A tryptophan on a loop marks one edge of an otherwise mostly helical site on the target, a DUF6933 domain-containing protein from Rhodanobacteraceae. A 90-residue minibinder lays three strands across this surface.

Target sequence: MMAAFRCTAKLLKAMKAVPVSDPQLPRNRLGEWTANLVRVSRIQLVIAVSEPTRFGVVLDAAPYVLMPERFQQMLFHALQYIGIPADAAVGEAEAMWPLELAASNSRSVLGTLNQFAEEVASAVYHGQACSARELTQRLSGTLVLSPKDIGSPADRVRERFGLPPIDWQARGQMQMPLGTLLH

Starting binder sequence: MKAEELKKLLKEYLKEAEKRSKKPGESVLFPVPAKDKDGNEQNFPISISKKTLKKGKVSDGKDFRINIDDLKYIAKDLSKEEIEKILDEL

Folding the sequences together gives this model.
Amino acid sequence: MMAAFRCTAKLLKAMKAVPVSDPQLPRNRLGEWTANLVRVSRIQLVIAVSEPTRFGVVLDAAPYVLMPERFQQMLFHALQYIGIPADAAVGEAEAMWPLELAASNSRSVLGTLNQFAEEVASAVYHGQACSARELTQRLSGTLVLSPKDIGSPADRVRERFGLPPIDWQARGQMQMPLGTLLH
Amino acid sequence: MKAEELKKLLKEYLKEAEKRSKKPGESVLFPVPAKDKDGNEQNFPISISKKTLKKGKVSDGKDFRINIDDLKYIAKDLSKEEIEKILDEL
């Protein structure tokens, strides 16, 4: 069982990878992912976003040969962080493997990814997070206001696992996207 | 965790991964409870992946790769060198 891991041309070049042209339809809960290479200061990261949920993970980019394994592990950590039971999180992380690399094909998902890249850069610049795991945890509480049916990516993921939404008022971890206070 | 406990655990996981891994490149995750840097309990995955059989000259001769990034949380009392020694002995 696998789903496409869709990479930008920049990321494919860094990985020295040839994308498949006709990836299999997704059979996992979180669907296809879109990923890009992002530089923050002197650090290169990969940000990956689930297409249907807009849930994001952040990875150290190098060494690129091990980046797919880092994605699988980070996906497990991210799912656990939002309260997915360990067995279900293992099942989803294993369902992505082996990664089927394809070319990115959605400007909308890339838009969300670019929003997350700005949030990641801001958090690093202000000393609010330093590691890929901390950055991933921070993104899990970030709202996605476009498309309108997402809102909380974490809640969209929980729905796909049959779980109720997070009680964000009790948890106190929801973050508005950068710039939302200007409307 | 002590060195012998970790070695025994990894041998058990390798055996289970061999039973579950049907194709080269498949990965099996084994969640292990441990405390993170803030003292909170969570699961840390040990990832065991089957190597592709015709990929070059693997110097260690092993059929599987174990991702060691999370082993530092599971075996806090072991140095990197001790962990690498255990992996070589598997």

All structures and binding effects described here are computed, with none measured. Each mutant is built on the running best, initially the starting binder, and compared with it.

## L29K and D69S

Binder Leu29, on the first strand, rests against target Gln72, Ala93 and Glu94, while binder Asp69 grazes target Arg70 and Gln73. What do L29K and D69S do together?

The mutant ranks far lower and has no reliable docking position. Burying a charge at position 29 may be costly, but the two swaps cannot be judged separately.

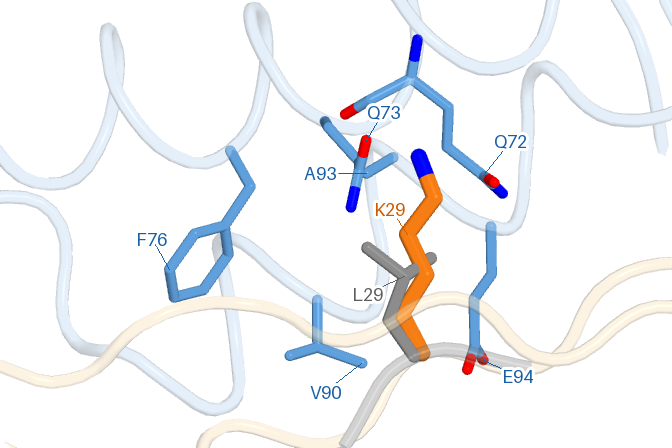
L29K is overlaid on the earlier pose near target Gln72, Ala93 and Glu94, with the old side chain gray, the new one orange and target residues blue. These views use one predicted model apiece and draw its polar contacts as dashes; the description keeps to bonds found in a majority of the models.

## R65M

On the binder's third strand, Arg65 touches target Leu66 and forms a salt bridge with target Glu69. How does the uncharged swap R65M fare?

Predicted binding is greatly reduced, and no convincing complex forms. Methionine cannot make the salt bridge, which may be part of the reason.

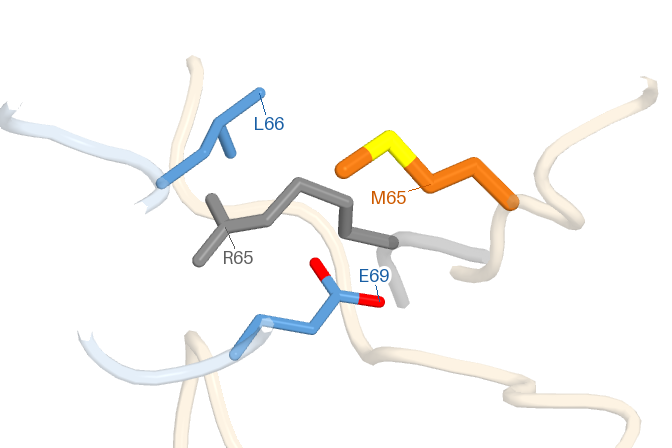
R65M is shown beside target Leu66 and Glu69.

## R65K

What if binder Arg65, with the same contacts to target Leu66 and Glu69, keeps its charge through R65K?

This swap is also predicted to impair binding severely, leaving the binder's placement uncertain. In the starting design, charge alone seems insufficient, and arginine's reach or hydrogen bonding may matter.

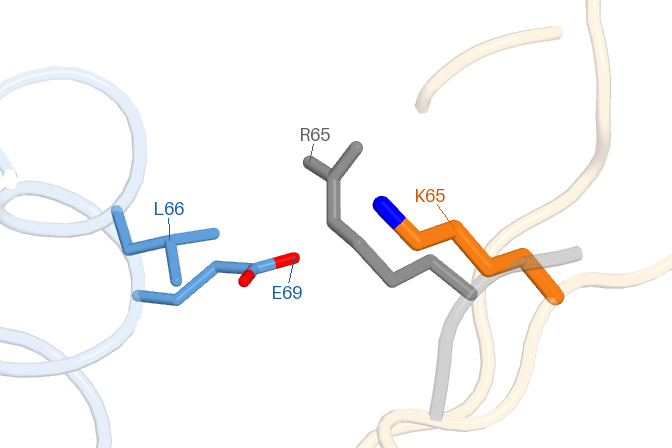
R65K appears with target Leu66 and Glu69.

## E26V

Glu26, on the binder's first strand, only brushes target Trp97. What follows from E26V, which puts a small hydrophobic side chain there?

The mutant ranks higher and becomes the running best. Val26 still hardly meets the tryptophan, although binder Ser47 gains a hydrogen bond to target Glu69. The contacts at position 26 do not explain the gain.

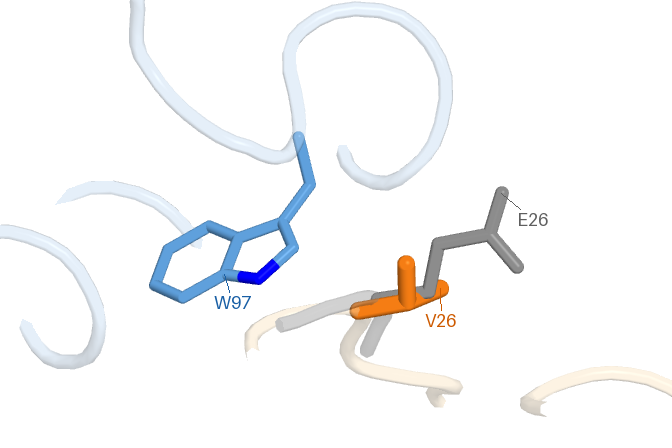
E26V is shown near target Trp97.

## R20M

From the binder's first helix, Arg20 makes a salt bridge to target Glu94. How does R20M change the picture?

The mutant is expected to be a much weaker binder, with no dependable pose. Arginine may help hold this version of the binder in place, through the bridge or by supporting its fold.

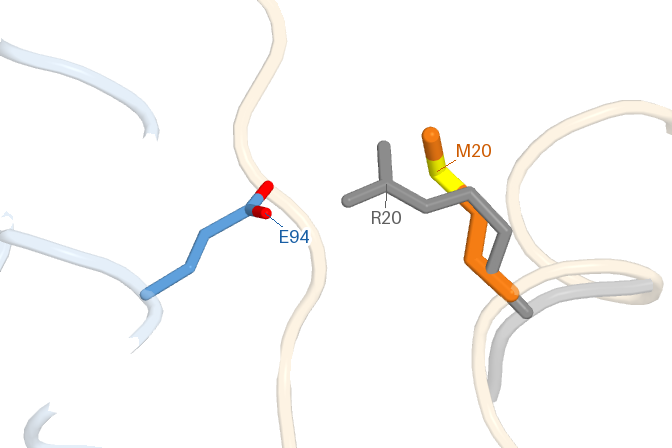
R20M is overlaid on the earlier pose beside target Glu94.

## L29M

In the running best, binder Leu29 lies against target Gln72 and Val90 and has a backbone hydrogen bond to target Glu94. What does the longer, unbranched side chain of L29M do?

The modelled interface improves, and the swap is carried forward. Met29 keeps those contacts and adds packing against target Phe76, Ala93 and Glu94, probably because its flexible chain follows the surface more closely. Elsewhere, binder Ser47 moves its hydrogen bond from target Glu69 to Gln73, while binder Asn67 loses its bond to that glutamine.

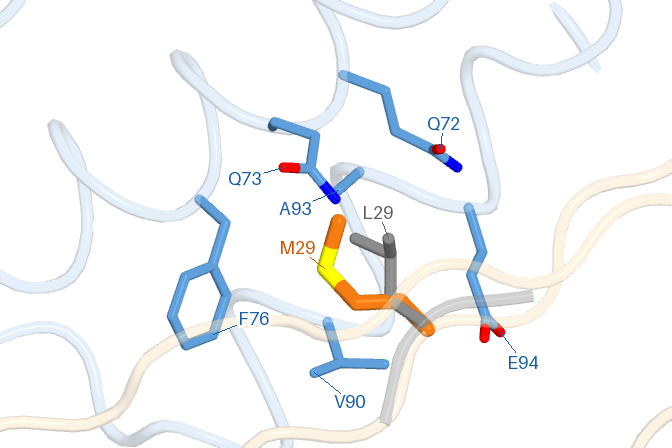
L29M sits among target Gln72, Phe76, Val90, Ala93 and Glu94.

## M29Y

Binder Met29 now spans target Gln72, Phe76, Val90, Ala93 and Glu94. How does this patch respond to the aromatic ring of M29Y?

Predicted binding is sharply reduced. The binder docks differently, with Tyr29 against another patch that includes target Ile43, Leu45 and Cys130, and hydrogen-bonded to target Asp60. The rigid ring is probably too bulky for the original site.

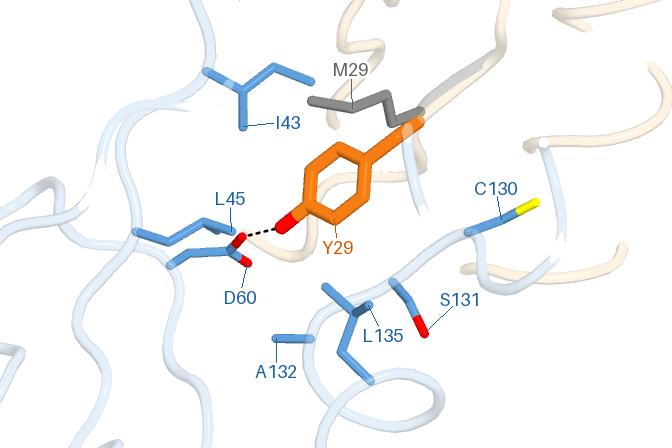
M29Y is shown near target Ile43, Leu45, Asp60 and Cys130, with the earlier binder overlaid on the mutant's pose.

## P45S

Pro45, on the binder's second strand, nestles against Gln73, Phe76 and His77 on a target helix. What happens with the small, polar swap P45S?

The modelled interface deteriorates markedly. Ser45 hydrogen-bonds to target Gln73 and still touches Phe76, but loses His77, and binder Ser47 gives up its own bond to the glutamine. The new bond apparently cannot replace the packing and rigidity of the proline ring.

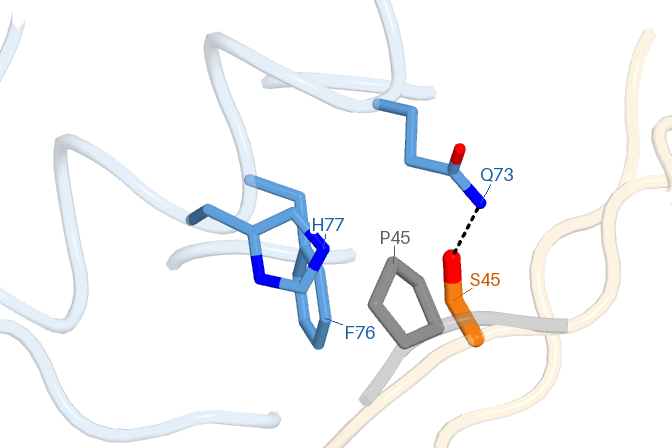
P45S faces target Gln73, Phe76 and His77.

## L53D and N67Y

Binder Leu53 lies in a loop without lasting target contact, and binder Asn67, on the third strand, touches target Gln73. Where do L53D and N67Y leave the design?

The pair is predicted to improve binding, and both swaps join the running best. Tyr67 lies across target Leu66, Glu69, Arg70 and Gln73, while Asp53 stays clear of the target. Binder Tyr67, Pro45 and Asp69 all gain backbone hydrogen bonds to target Gln73, and binder Ser49 reaches target Trp97. The broad tyrosine ring offers a plausible explanation, though neither swap is tested alone.

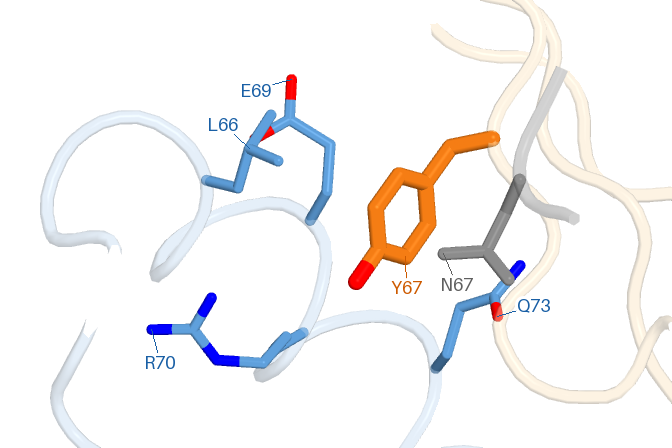
N67Y is shown with target Leu66, Glu69, Arg70 and Gln73.

## M29L and P31A

Binder Met29 and Pro31 both press on target Phe76 and Val90, and the methionine also meets target Gln72, Gln73 and Ala93. What is the effect of M29L with P31A?

This mutant ranks lower. Leu29 loses target Gln73 and Ala93 while adding packing against Glu94, and Ala31 keeps only target Phe76. Thinner coverage of the hydrophobic patch is a likely cause, with each swap's share unknown.

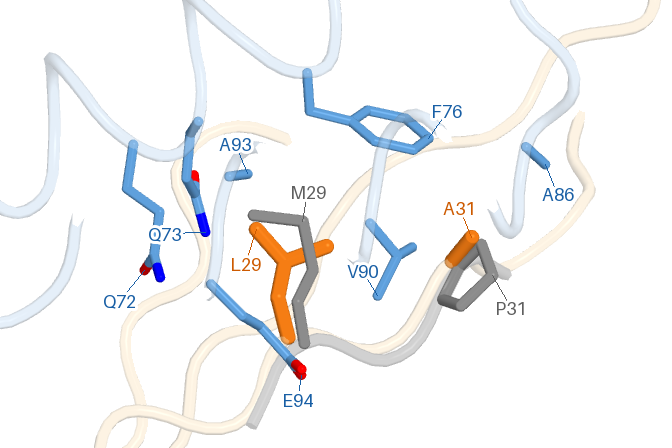
M29L and P31A appear near target Gln72, Phe76, Val90 and Ala93.

## I46H and D69Q

Binder Ile46, on the second strand, skims target Gln73, to which binder Asp69 makes a backbone hydrogen bond. How do I46H and D69Q fare?

Together they are predicted to impair binding heavily, and no clear docking arrangement emerges. Ile46 may support the binder's own fold, but either swap could be responsible.

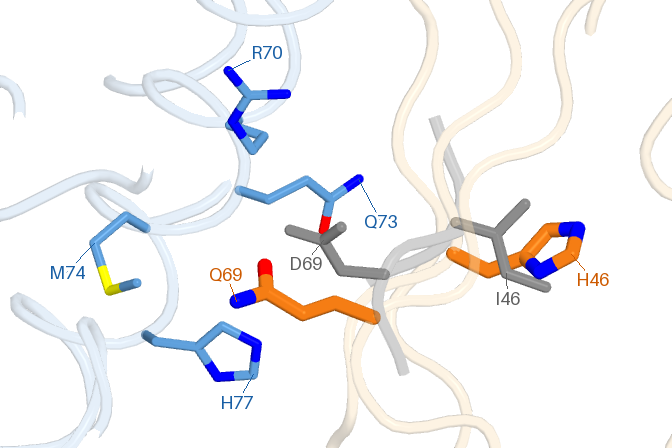
I46H and D69Q are shown with target Arg70, Gln73, Met74 and His77.

## S49I

Ser49, on the binder's second strand, touches target Trp97. What comes of the larger, nonpolar side chain in S49I?

The mutant is expected to be a stronger binder and takes over as the running best. Ile49 meets the same tryptophan, and its hydrocarbon surface probably suits the indole ring better. The gain comes even though binder Arg20 loses its salt bridge to target Glu94, so that bridge seems dispensable here.

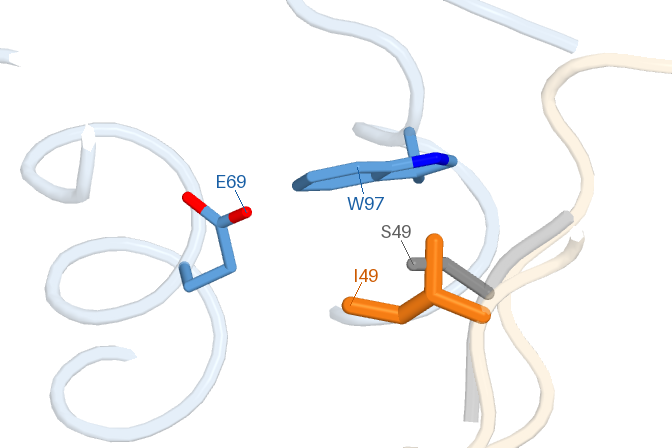
S49I appears beside target Glu69 and Trp97.

## S47L

On the same strand, binder Ser47 hydrogen-bonds to target Gln73. What does a similar nonpolar swap, S47L, do here?

Predicted binding is much reduced. The pose shifts, Leu47 finds no lasting contact, and binder Met29 and Pro45 lose links to target Gln73. Leucine lacks the bonding hydroxyl and may be too large for this spot.

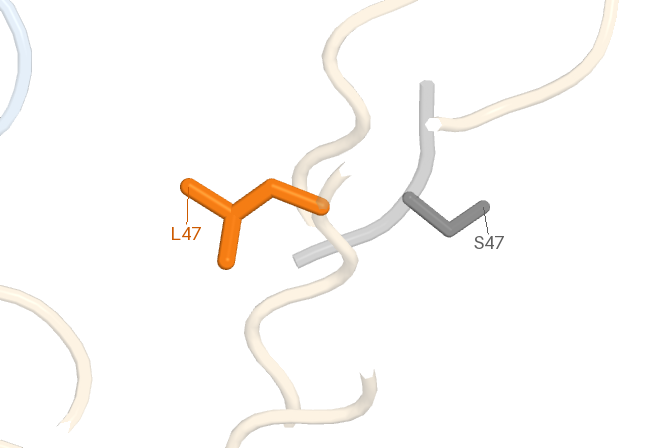
S47L is shown with the earlier binder overlaid on the mutant's pose.

## P45A

Binder Pro45 still covers target Gln73, Phe76 and His77, now with a backbone hydrogen bond to the glutamine. How does P45A, small and nonpolar, compare?

It ranks far lower. Ala45 retains the bond and touches target Gln73 and Phe76, but loses His77, and binder Pro31 parts from target Ala86. Serine incurs both losses too, suggesting that the proline's shape matters.

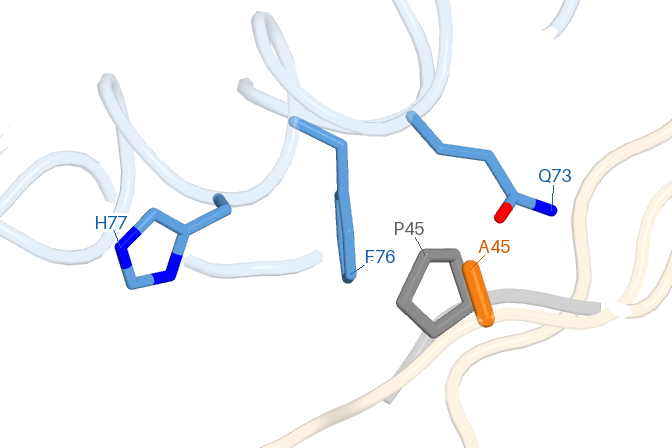
P45A is shown against target Gln73, Phe76 and His77.

## V26D

Binder Val26 makes only glancing contact with target Trp97. What happens when V26D returns a negative charge to this position?

Predicted binding is essentially unchanged, and valine stays. Asp26 is just as peripheral, while binder Arg20 regains its bridge to target Glu94. Simple charge removal therefore looks an unlikely explanation for the earlier E26V result.

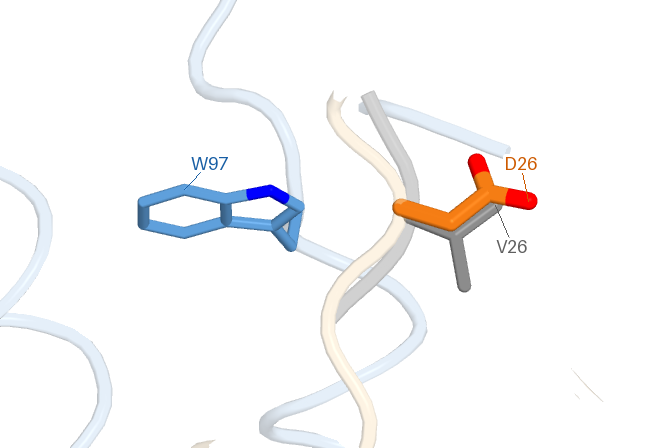
V26D lies near target Trp97.

## R65K in a different background

Binder Arg65 keeps its salt bridge to target Glu69, now with binder Tyr67 alongside. What does R65K do in this setting?

The mutant ranks about level, so arginine is retained. Lys65 bridges to target Glu69 and rests against it, binder Ile49 also reaches that glutamate, and binder Arg20 pairs with target Glu94 again. The swaps accumulated since the start may steady the interface enough to tolerate lysine.

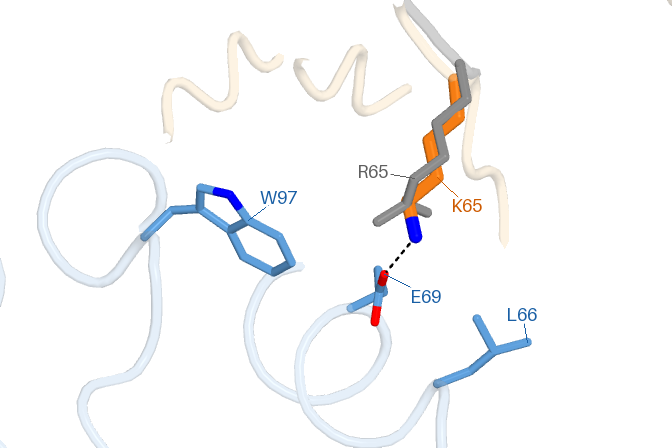
R65K is shown with target Leu66, Glu69 and Trp97.

## P45N and D69K

Binder Pro45 and Asp69 each touch target Gln73 and make a backbone hydrogen bond to it, and the proline also meets target Phe76 and His77. What results from P45N with D69K?

The modelled interface deteriorates badly, leaving no trustworthy pose. This fits the other proline replacements, although the charge reversal near target Arg70 could also contribute.

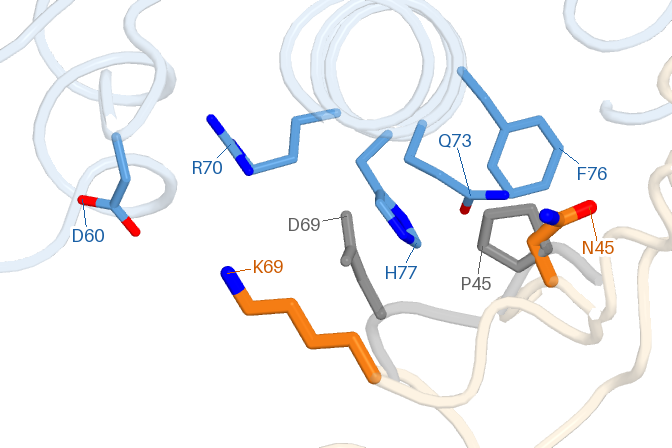
P45N and D69K appear with target Arg70, Gln73, Phe76 and His77.

## The resulting design and its site

The best design overall is the S49I mutant, which also carries E26V, L29M, L53D and N67Y. It ranks far higher than the start, and its interface is predicted with confidence.

Final binder sequence: MKAEELKKLLKEYLKEAEKRSKKPGVSVMFPVPAKDKDGNEQNFPISIIKKTDKKGKVSDGKDFRIYIDDLKYIAKDLSKEEIEKILDEL

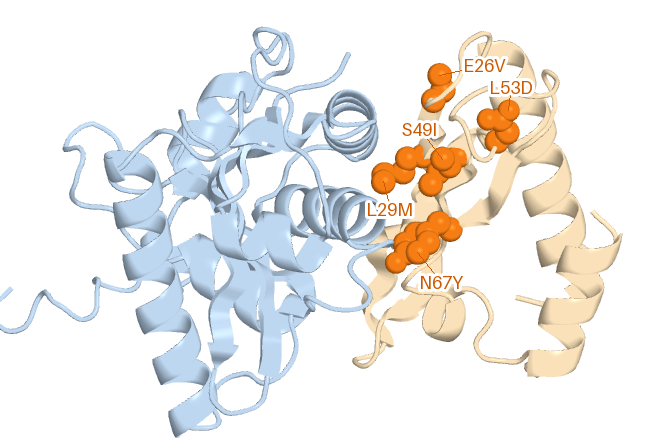
The whole final complex shows the target in pale blue and the binder in pale orange, with side chains that differ from the start as orange spheres.

The predictions favor well-fitted nonpolar side chains around a polar center. Flexible methionine at binder position 29 and proline at 31 cover target Phe76 and Val90, while proline at binder position 45 fits against target Gln73, Phe76 and His77. Toward the edge, they favor isoleucine at binder position 49 against target Trp97, and probably tyrosine at binder position 67 across target Leu66 and Glu69.

The polar center is target Gln73, which hydrogen-bonds with the small side chain of binder Ser47 and makes backbone bonds with binder positions 45, 67 and 69. Target Glu69 is best matched by a positive residue at binder position 65, where arginine holds up in both backgrounds tested. Binder Ser27 also bonds to target Gln72, and binder Asp70 to target His77 and Arg133, though no mutant tests these contacts.

The predictions argue against tyrosine, and possibly lysine, at binder position 29, leucine at 47, methionine at 20 or 65, and replacing the proline at 45. They favor added hydrophobic surface where it has room to fit and leaves the polar center well supplied with hydrogen bonds.